# An antibody Fv against a DUF1642 protein of Streptococcus suis

The binder covered a mixed surface on a DUF1642 domain-containing protein from Streptococcus suis: strands with exposed aromatic and acidic side chains, a long hydrophobic loop and an acidic helical patch. All structures were computed, and every change in binding reflects how a structure predictor rated the interface, not a measurement.

Target: MDGYEIEREKLYTVEIPDPNCLDVVTFLCKENGKVFIGGDIFWDELPNYNWKKEPENQLTESEIKQDFEWAWQFREEV

Starting Fv: VH: EVQLQQSGAELVRPGALVKLSCKASGFDIADFIIHWVKQRPEQGLELIGWIYAGADIIIYDPKFQDKASITADTSSNTAYLQLSSLTSEDTAVYYCARKNNARLKYWGQGTTLTVSS VL: DIKMTQSPSSMSASLGESVTITCKASRDVSIFLSWYQQKPWKSPKTLIYYAKRLADGVPSRFSGSGSGQDYSLTISSLESDDTATYYCLQSISTPLTFGSGTKLELK

Predicted complex (target, then binder):
């Protein structure tokens, strides 16, 4: 508890590139303390932006690096 | 906390028009997709359509294209469902729901509409 | 539109039993399949999404499986609180479509 930052940790979204699938966006998300690969459909008029607002898709560095360190390169700071 | 608060029950006559509301708290409706869902008595769930107010995108199930009008007012953080030319087939509970990660995660409490002659 | 064929339409089972509800989609829905529980006079509640991912706060006796067009919800060790109607939903294509529902009652 002592020596901790009072401020919240930085949060990131992580989109997994998939050049072969234009109709789905793939990203890291979390539930029940577990990070996993999820996704959502991409409609022409709906940019990827709204999935980035979902708290379950906003991850800390340590959450990402636990099982998905290879995906850290794709992070975007919230 | 995320909440969707829907307007109260309505009793209306056939042929009338009604506007139901769904007020969001804990998030900005401009950033999320809000769906409207119909459930007739003792029946299943049917999607009416959805709105992404941040980009003014509104999509209807074709079955409801001539029945429903979905709008939102981002300044009041409220989505609306308007139903026209009401008949007994429109008697139902109507839900609003916010989509998260390929599911309908947050639901309003529902508004009961009764169309009675 | 993608048609969702849910079966059975109703079932009756005893406490402690295991039951399985199925949904078949008219096209590949690529795991964009979710399951909902609805109790009388209540809004639906998400149980499972991405075909098998358990939603927060949902007991582990609920499980989902399937891929492509064929999906299942299994409820093991039934409890009285599981009396409800269950719905699947495909979310790969608009309009989103629900299955017709399965009413579960305990004997």

Residues are numbered sequentially along each chain. Each round was built on, and compared with, the running best.

## The rim of the interface

Round 1 combined light-chain Y49→T + L54→M. The tyrosine had hydrogen-bonded to target E31 and lain against F36, while the leucine backbone bonded to target N32. Computed binding held level, and neither substitution was kept. Both contacts faded, perhaps offset by a new bond from light-chain D56 to the target N32 backbone.

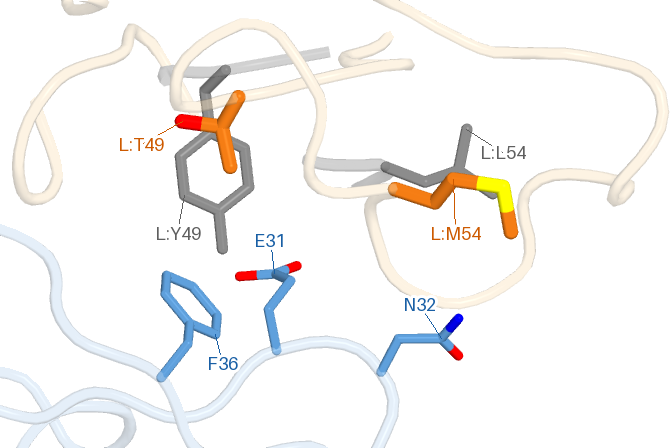
Light-chain Y49→T + L54→M beside target E31, N32 and F36, with old side chains gray, new ones orange and target residues blue. Dashes in these pictures mark polar contacts in a single prediction; the text goes by what most predictions agree on, which may be fewer bonds.

Round 2 tried heavy-chain D31→S + light-chain L54→W, at residues touching target K53 and N32 respectively. The modelled interface was essentially unchanged, so the starting design stood. Serine hydrogen-bonded to target K53, and tryptophan preserved the bond to N32, which needed only its backbone.

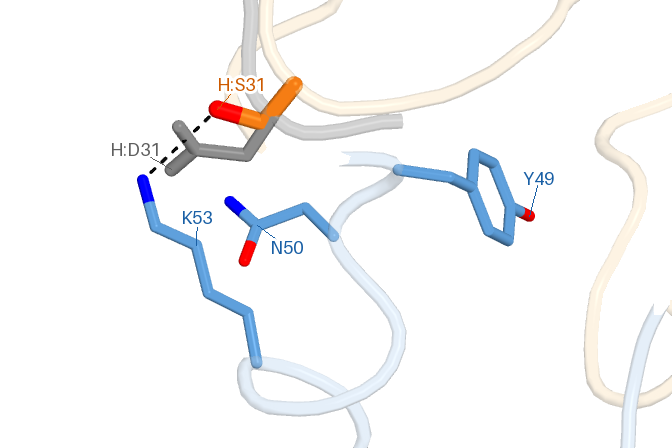
Heavy-chain D31→S near target N50 and K53.

In round 3, light-chain A55→L + T94→N replaced an alanine grazing target E31 and N32 and a threonine resting on target W43. Computed binding went up, and this became the running best. The new side chains added little themselves, but the light-chain I92 backbone bonded to target W43 and heavy-chain I59 reached E45, suggesting a better overall seating.

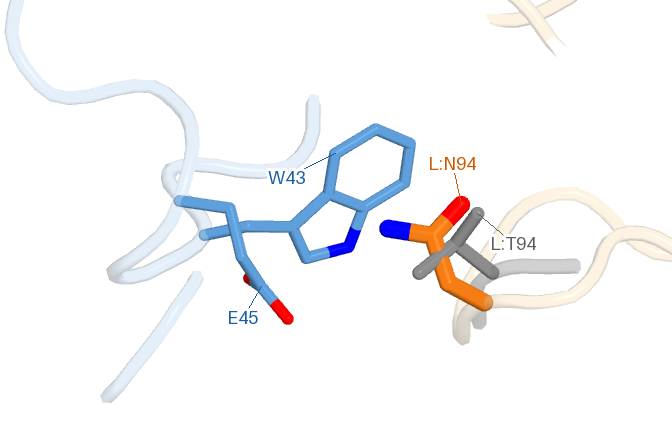
Light-chain T94→N beside target W43 and E45.

## The hydrophobic loop and acidic patch

Round 4 paired heavy-chain F32→Y + light-chain D56→P. The phenylalanine lay against target E54; the aspartate touched target N32 and bonded through its backbone to E31. The pair was expected to hurt and was dropped. Tyrosine kept its contact, but the bond to target E31 vanished, plausibly because proline has no amide hydrogen to donate.

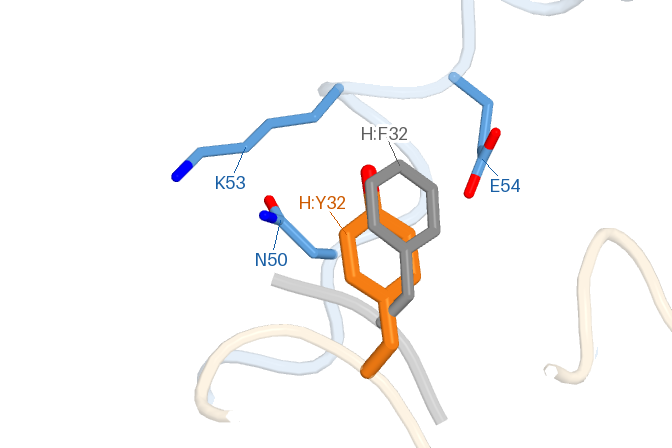
Heavy-chain F32→Y near target K53 and E54.

Heavy-chain Y52→R + light-chain F32→L, in round 5, replaced rings covering target L46 and Y49, and target V24 and G39 to I41, respectively. The modelled interface deteriorated. Arginine retained only target L46 and leucine only I41, so lost packing was a likely cost.

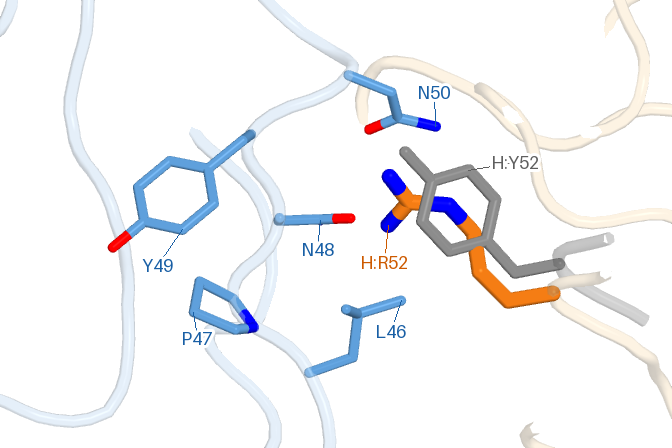
Heavy-chain Y52→R beside target L46 to N50.

Round 6 introduced heavy-chain N100→S + light-chain N94→L, where the asparagines had bonded to target E56 and touched W43 respectively. Computed binding hardly moved, and the running best stood. Serine bonded to target E54 instead, and leucine shifted to I41 and L46, apparently an even trade.

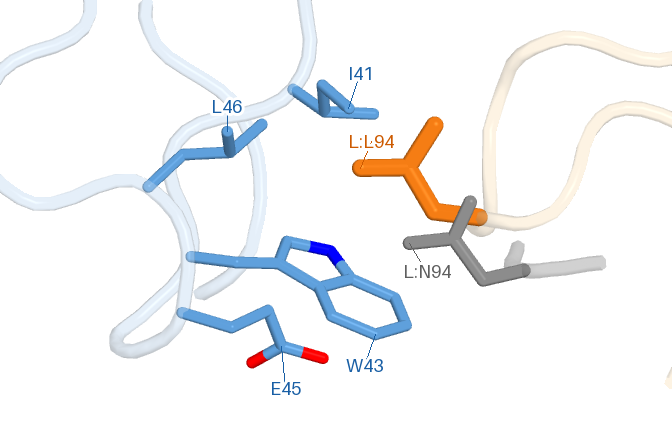
Light-chain N94→L among target I41, W43, E45 and L46.

Round 7 made heavy-chain N100→L + N101→F in CDR-H3. The first asparagine bonded to target E56; the second touched target F27 and bonded to E54 and N57. Computed binding went down. Phenylalanine found target F27, C29 and F36, but the hydrogen bonds disappeared, as did salt bridges from heavy-chain R103 and K105 to target E56. Nonpolar packing seemed a poor replacement here.

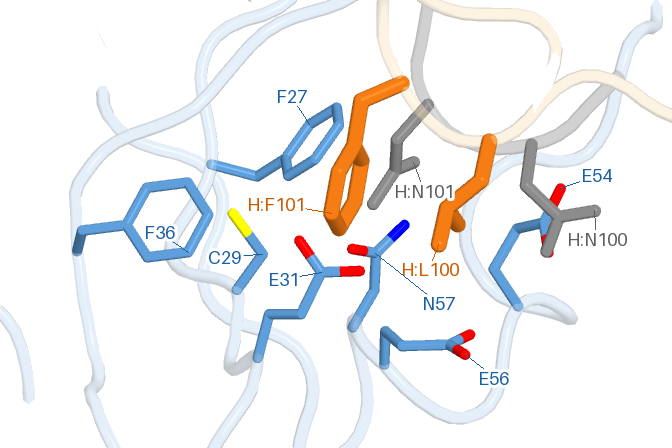
Heavy-chain N100→L + N101→F near target F27, F36, E56 and N57.

In round 8, heavy-chain F32→I + Y52→W altered the rings against target E54 and against target L46 and Y49. This was expected to hurt and was discarded. Isoleucine scarcely reached target E54, and tryptophan lost Y49. Heavy-chain I33 and W50 also lost loop contacts, perhaps displaced by the larger ring.

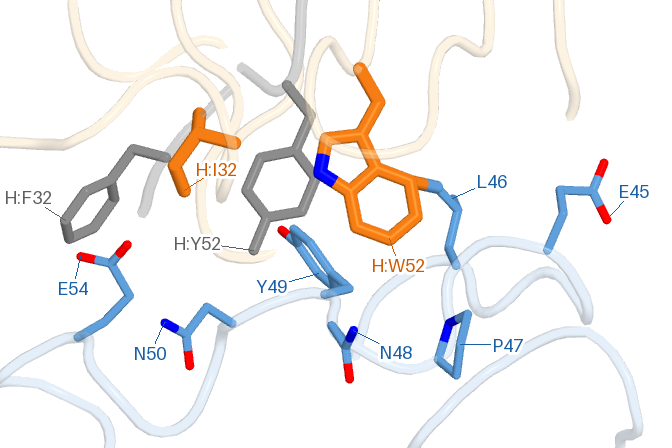
Heavy-chain F32→I + Y52→W near target L46, Y49 and E54.

Round 9 combined heavy-chain N101→D + light-chain Y49→L, changing the partner of target F27, E54 and N57 and that of target E31 and F36. The modelled interface deteriorated severely, leaving no reliable placement from which to read contacts. Since round 1 had tolerated losing the tyrosine, suspicion fell on the negative charge added among target carboxylates, though it was never tested alone.

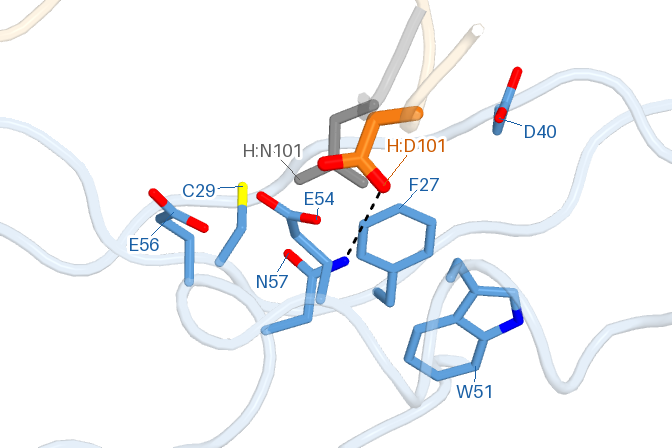
Heavy-chain N101→D near target D40, E54, E56 and N57.

## The strands and their edges

Round 10 tested heavy-chain N100→S + light-chain F32→W, at the asparagine bonded to target E56 and the ring over target V24, G39, D40 and I41. Computed binding rose, and both were carried forward. Serine again bonded to target E54, which also gained a salt bridge from heavy-chain R98. Tryptophan covered the same residues as before, perhaps more fully, since glycine leaves room for a broad ring. Both the serine and that bridge had appeared in the neutral round 6, which pointed toward tryptophan without isolating it.

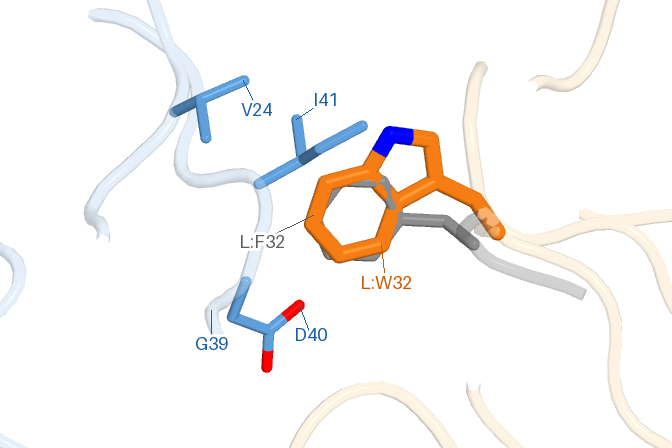
Light-chain F32→W over target V24, G39, D40 and I41.

Heavy-chain F32→N + light-chain D56→T followed in round 11. The ring had touched target K53 and E54; the aspartate bonded through its backbone to target E31, despite their like charges. Computed binding fell. Threonine removed that repulsion and added hydrogen bonds, but asparagine made only glancing contact, making the missing ring the likelier cause.

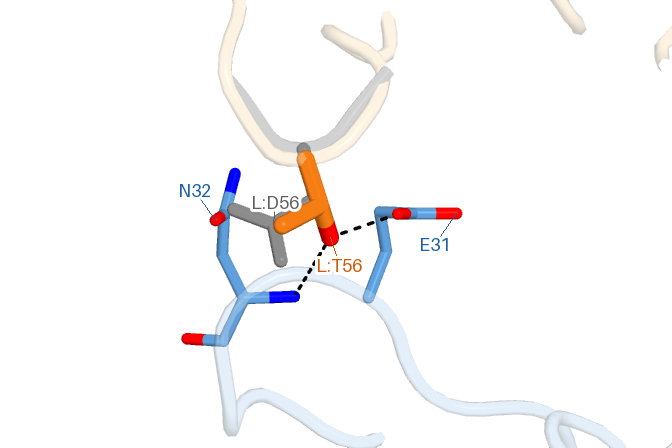
Light-chain D56→T beside target E31 and N32.

Round 12 made heavy-chain R98→E + light-chain R53→K, replacing arginines that bridged to target E54 and leaned on F36 respectively. The pair was expected to hurt. Lysine kept the packing, whereas glutamate set a negative charge beside target E54, probably turning attraction into repulsion.

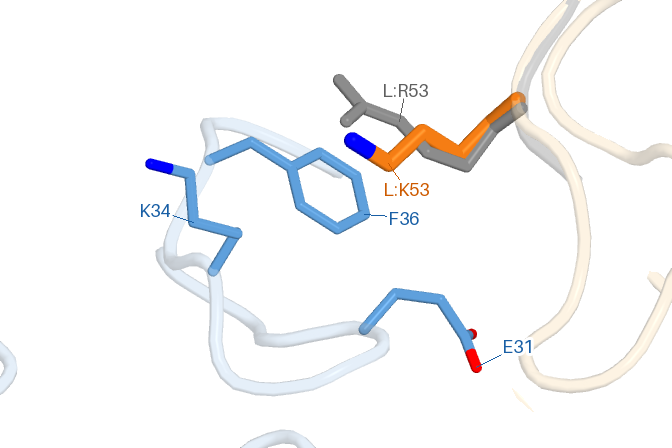
Light-chain R53→K near target E31, K34 and F36.

## The loop around target P47 and the D40 site

In round 13, heavy-chain Y52→F + A102→I changed the ring on target L46 and Y49 and an alanine whose backbone bonded to target D40. Computed binding dropped sharply. Phenylalanine exchanged target Y49 for P47, and isoleucine pressed on D40 without the bond. Crowding there or loss of the hydroxyl may have contributed, but the contacts did not clearly explain so large a fall.

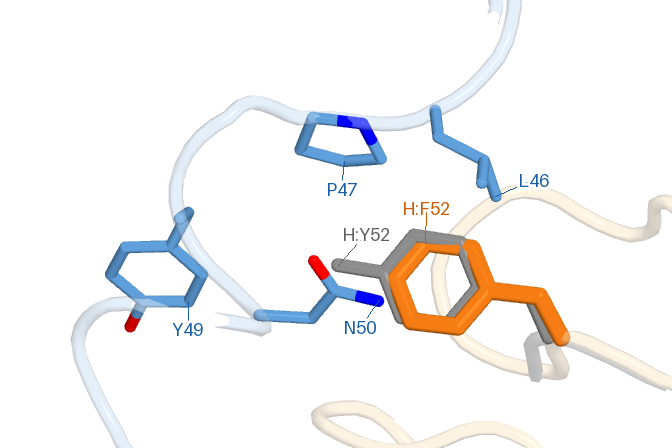
Heavy-chain Y52→F beside target L46, P47 and Y49.

Round 14 paired heavy-chain I57→T + K99→R. Isoleucine had rested on target E45 and L46, and lysine formed a salt bridge with target D40. The modelled interface improved, giving a new running best. Threonine bonded to the target E45 backbone, while arginine kept the bridge and reached W43. Either added interaction could have helped.

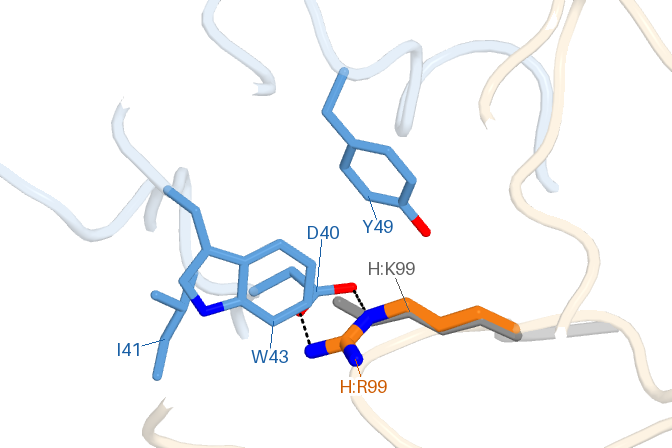
Heavy-chain K99→R near target D40, I41 and W43.

Round 15 tried heavy-chain Y52→S + light-chain N94→S. The tyrosine now touched target L46 and bonded to the N48 backbone; the asparagine lay on target W43. Computed binding went up, and both were retained. The heavy-chain serine kept the bond and met target P47, while the light-chain serine bonded to E45. Packing on target L46 was lost, but the heavy-chain A30 and D31 backbones bonded to target N48 and N50. A small side chain may have let the loop settle closer than arginine or the rings had allowed.

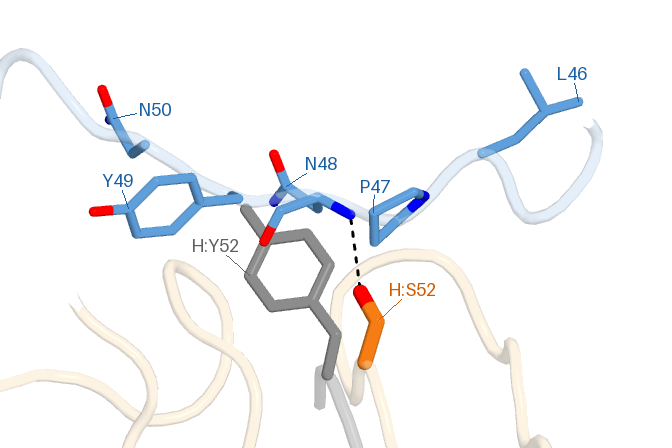
Heavy-chain Y52→S beside target P47, N48 and N50.

Round 16 combined heavy-chain R99→Y + light-chain W32→V. Arginine engaged target D40, F42 and the I41 backbone, and tryptophan covered target V24 and G39 to I41. The pair was expected to hurt badly and was dropped. Tyrosine hydrogen-bonded to target D40 but supplied no countercharge, while valine merely brushed I41, so both sides of this site were probably weakened.

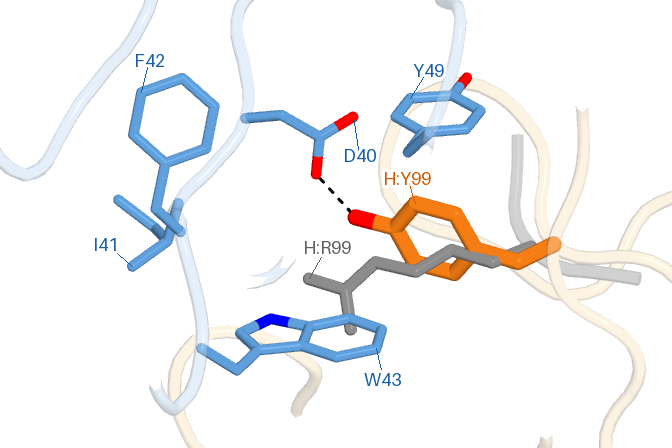
Heavy-chain R99→Y near target D40, F42, W43 and Y49.

## What the surface favors

The overall best came from round 15, with computed binding far above the start and a confidently modelled interface. It carried heavy-chain Y52→S + I57→T + K99→R + N100→S and light-chain F32→W + A55→L + T94→S.

Final Fv: VH: EVQLQQSGAELVRPGALVKLSCKASGFDIADFIIHWVKQRPEQGLELIGWISAGADTIIYDPKFQDKASITADTSSNTAYLQLSSLTSEDTAVYYCARRSNARLKYWGQGTTLTVSS VL: DIKMTQSPSSMSASLGESVTITCKASRDVSIWLSWYQQKPWKSPKTLIYYAKRLLDGVPSRFSGSGSGQDYSLTISSLESDDTATYYCLQSISSPLTFGSGTKLELK

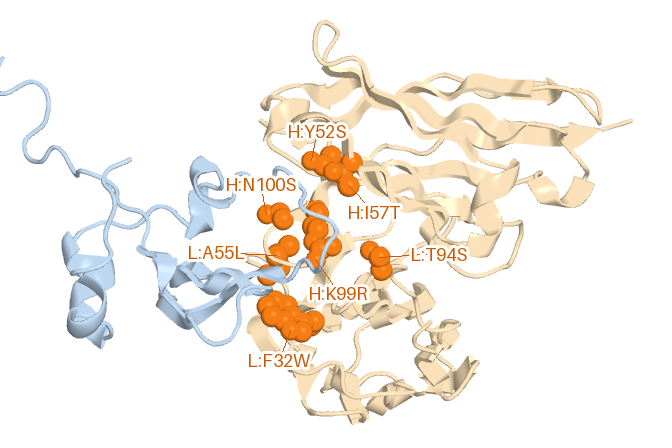
The final complex, with the target pale blue, the binder pale orange and side chains differing from the start as orange spheres.

Substitutions came in pairs, so single-position preferences remain inferences. The predictions favor positive charge opposite the target's acids: heavy-chain R99 at D40, R98 at E54, and R103 and K105 at E56. They favor a broad ring at light-chain 32 over target G39, beside light-chain Y50, and phenylalanine at heavy-chain 32 against target Y49 and E54. Small hydroxyl residues at heavy-chain 52 and 57 and light-chain 94 suit the target loop from E45 to N48, while heavy-chain 100 and 101 are best left neutral and polar.

The predictions disfavor acids at heavy-chain 98 and 101, bulky hydrophobic residues at heavy-chain 100 to 102, aliphatic replacements at light-chain 32 and proline at light-chain 56.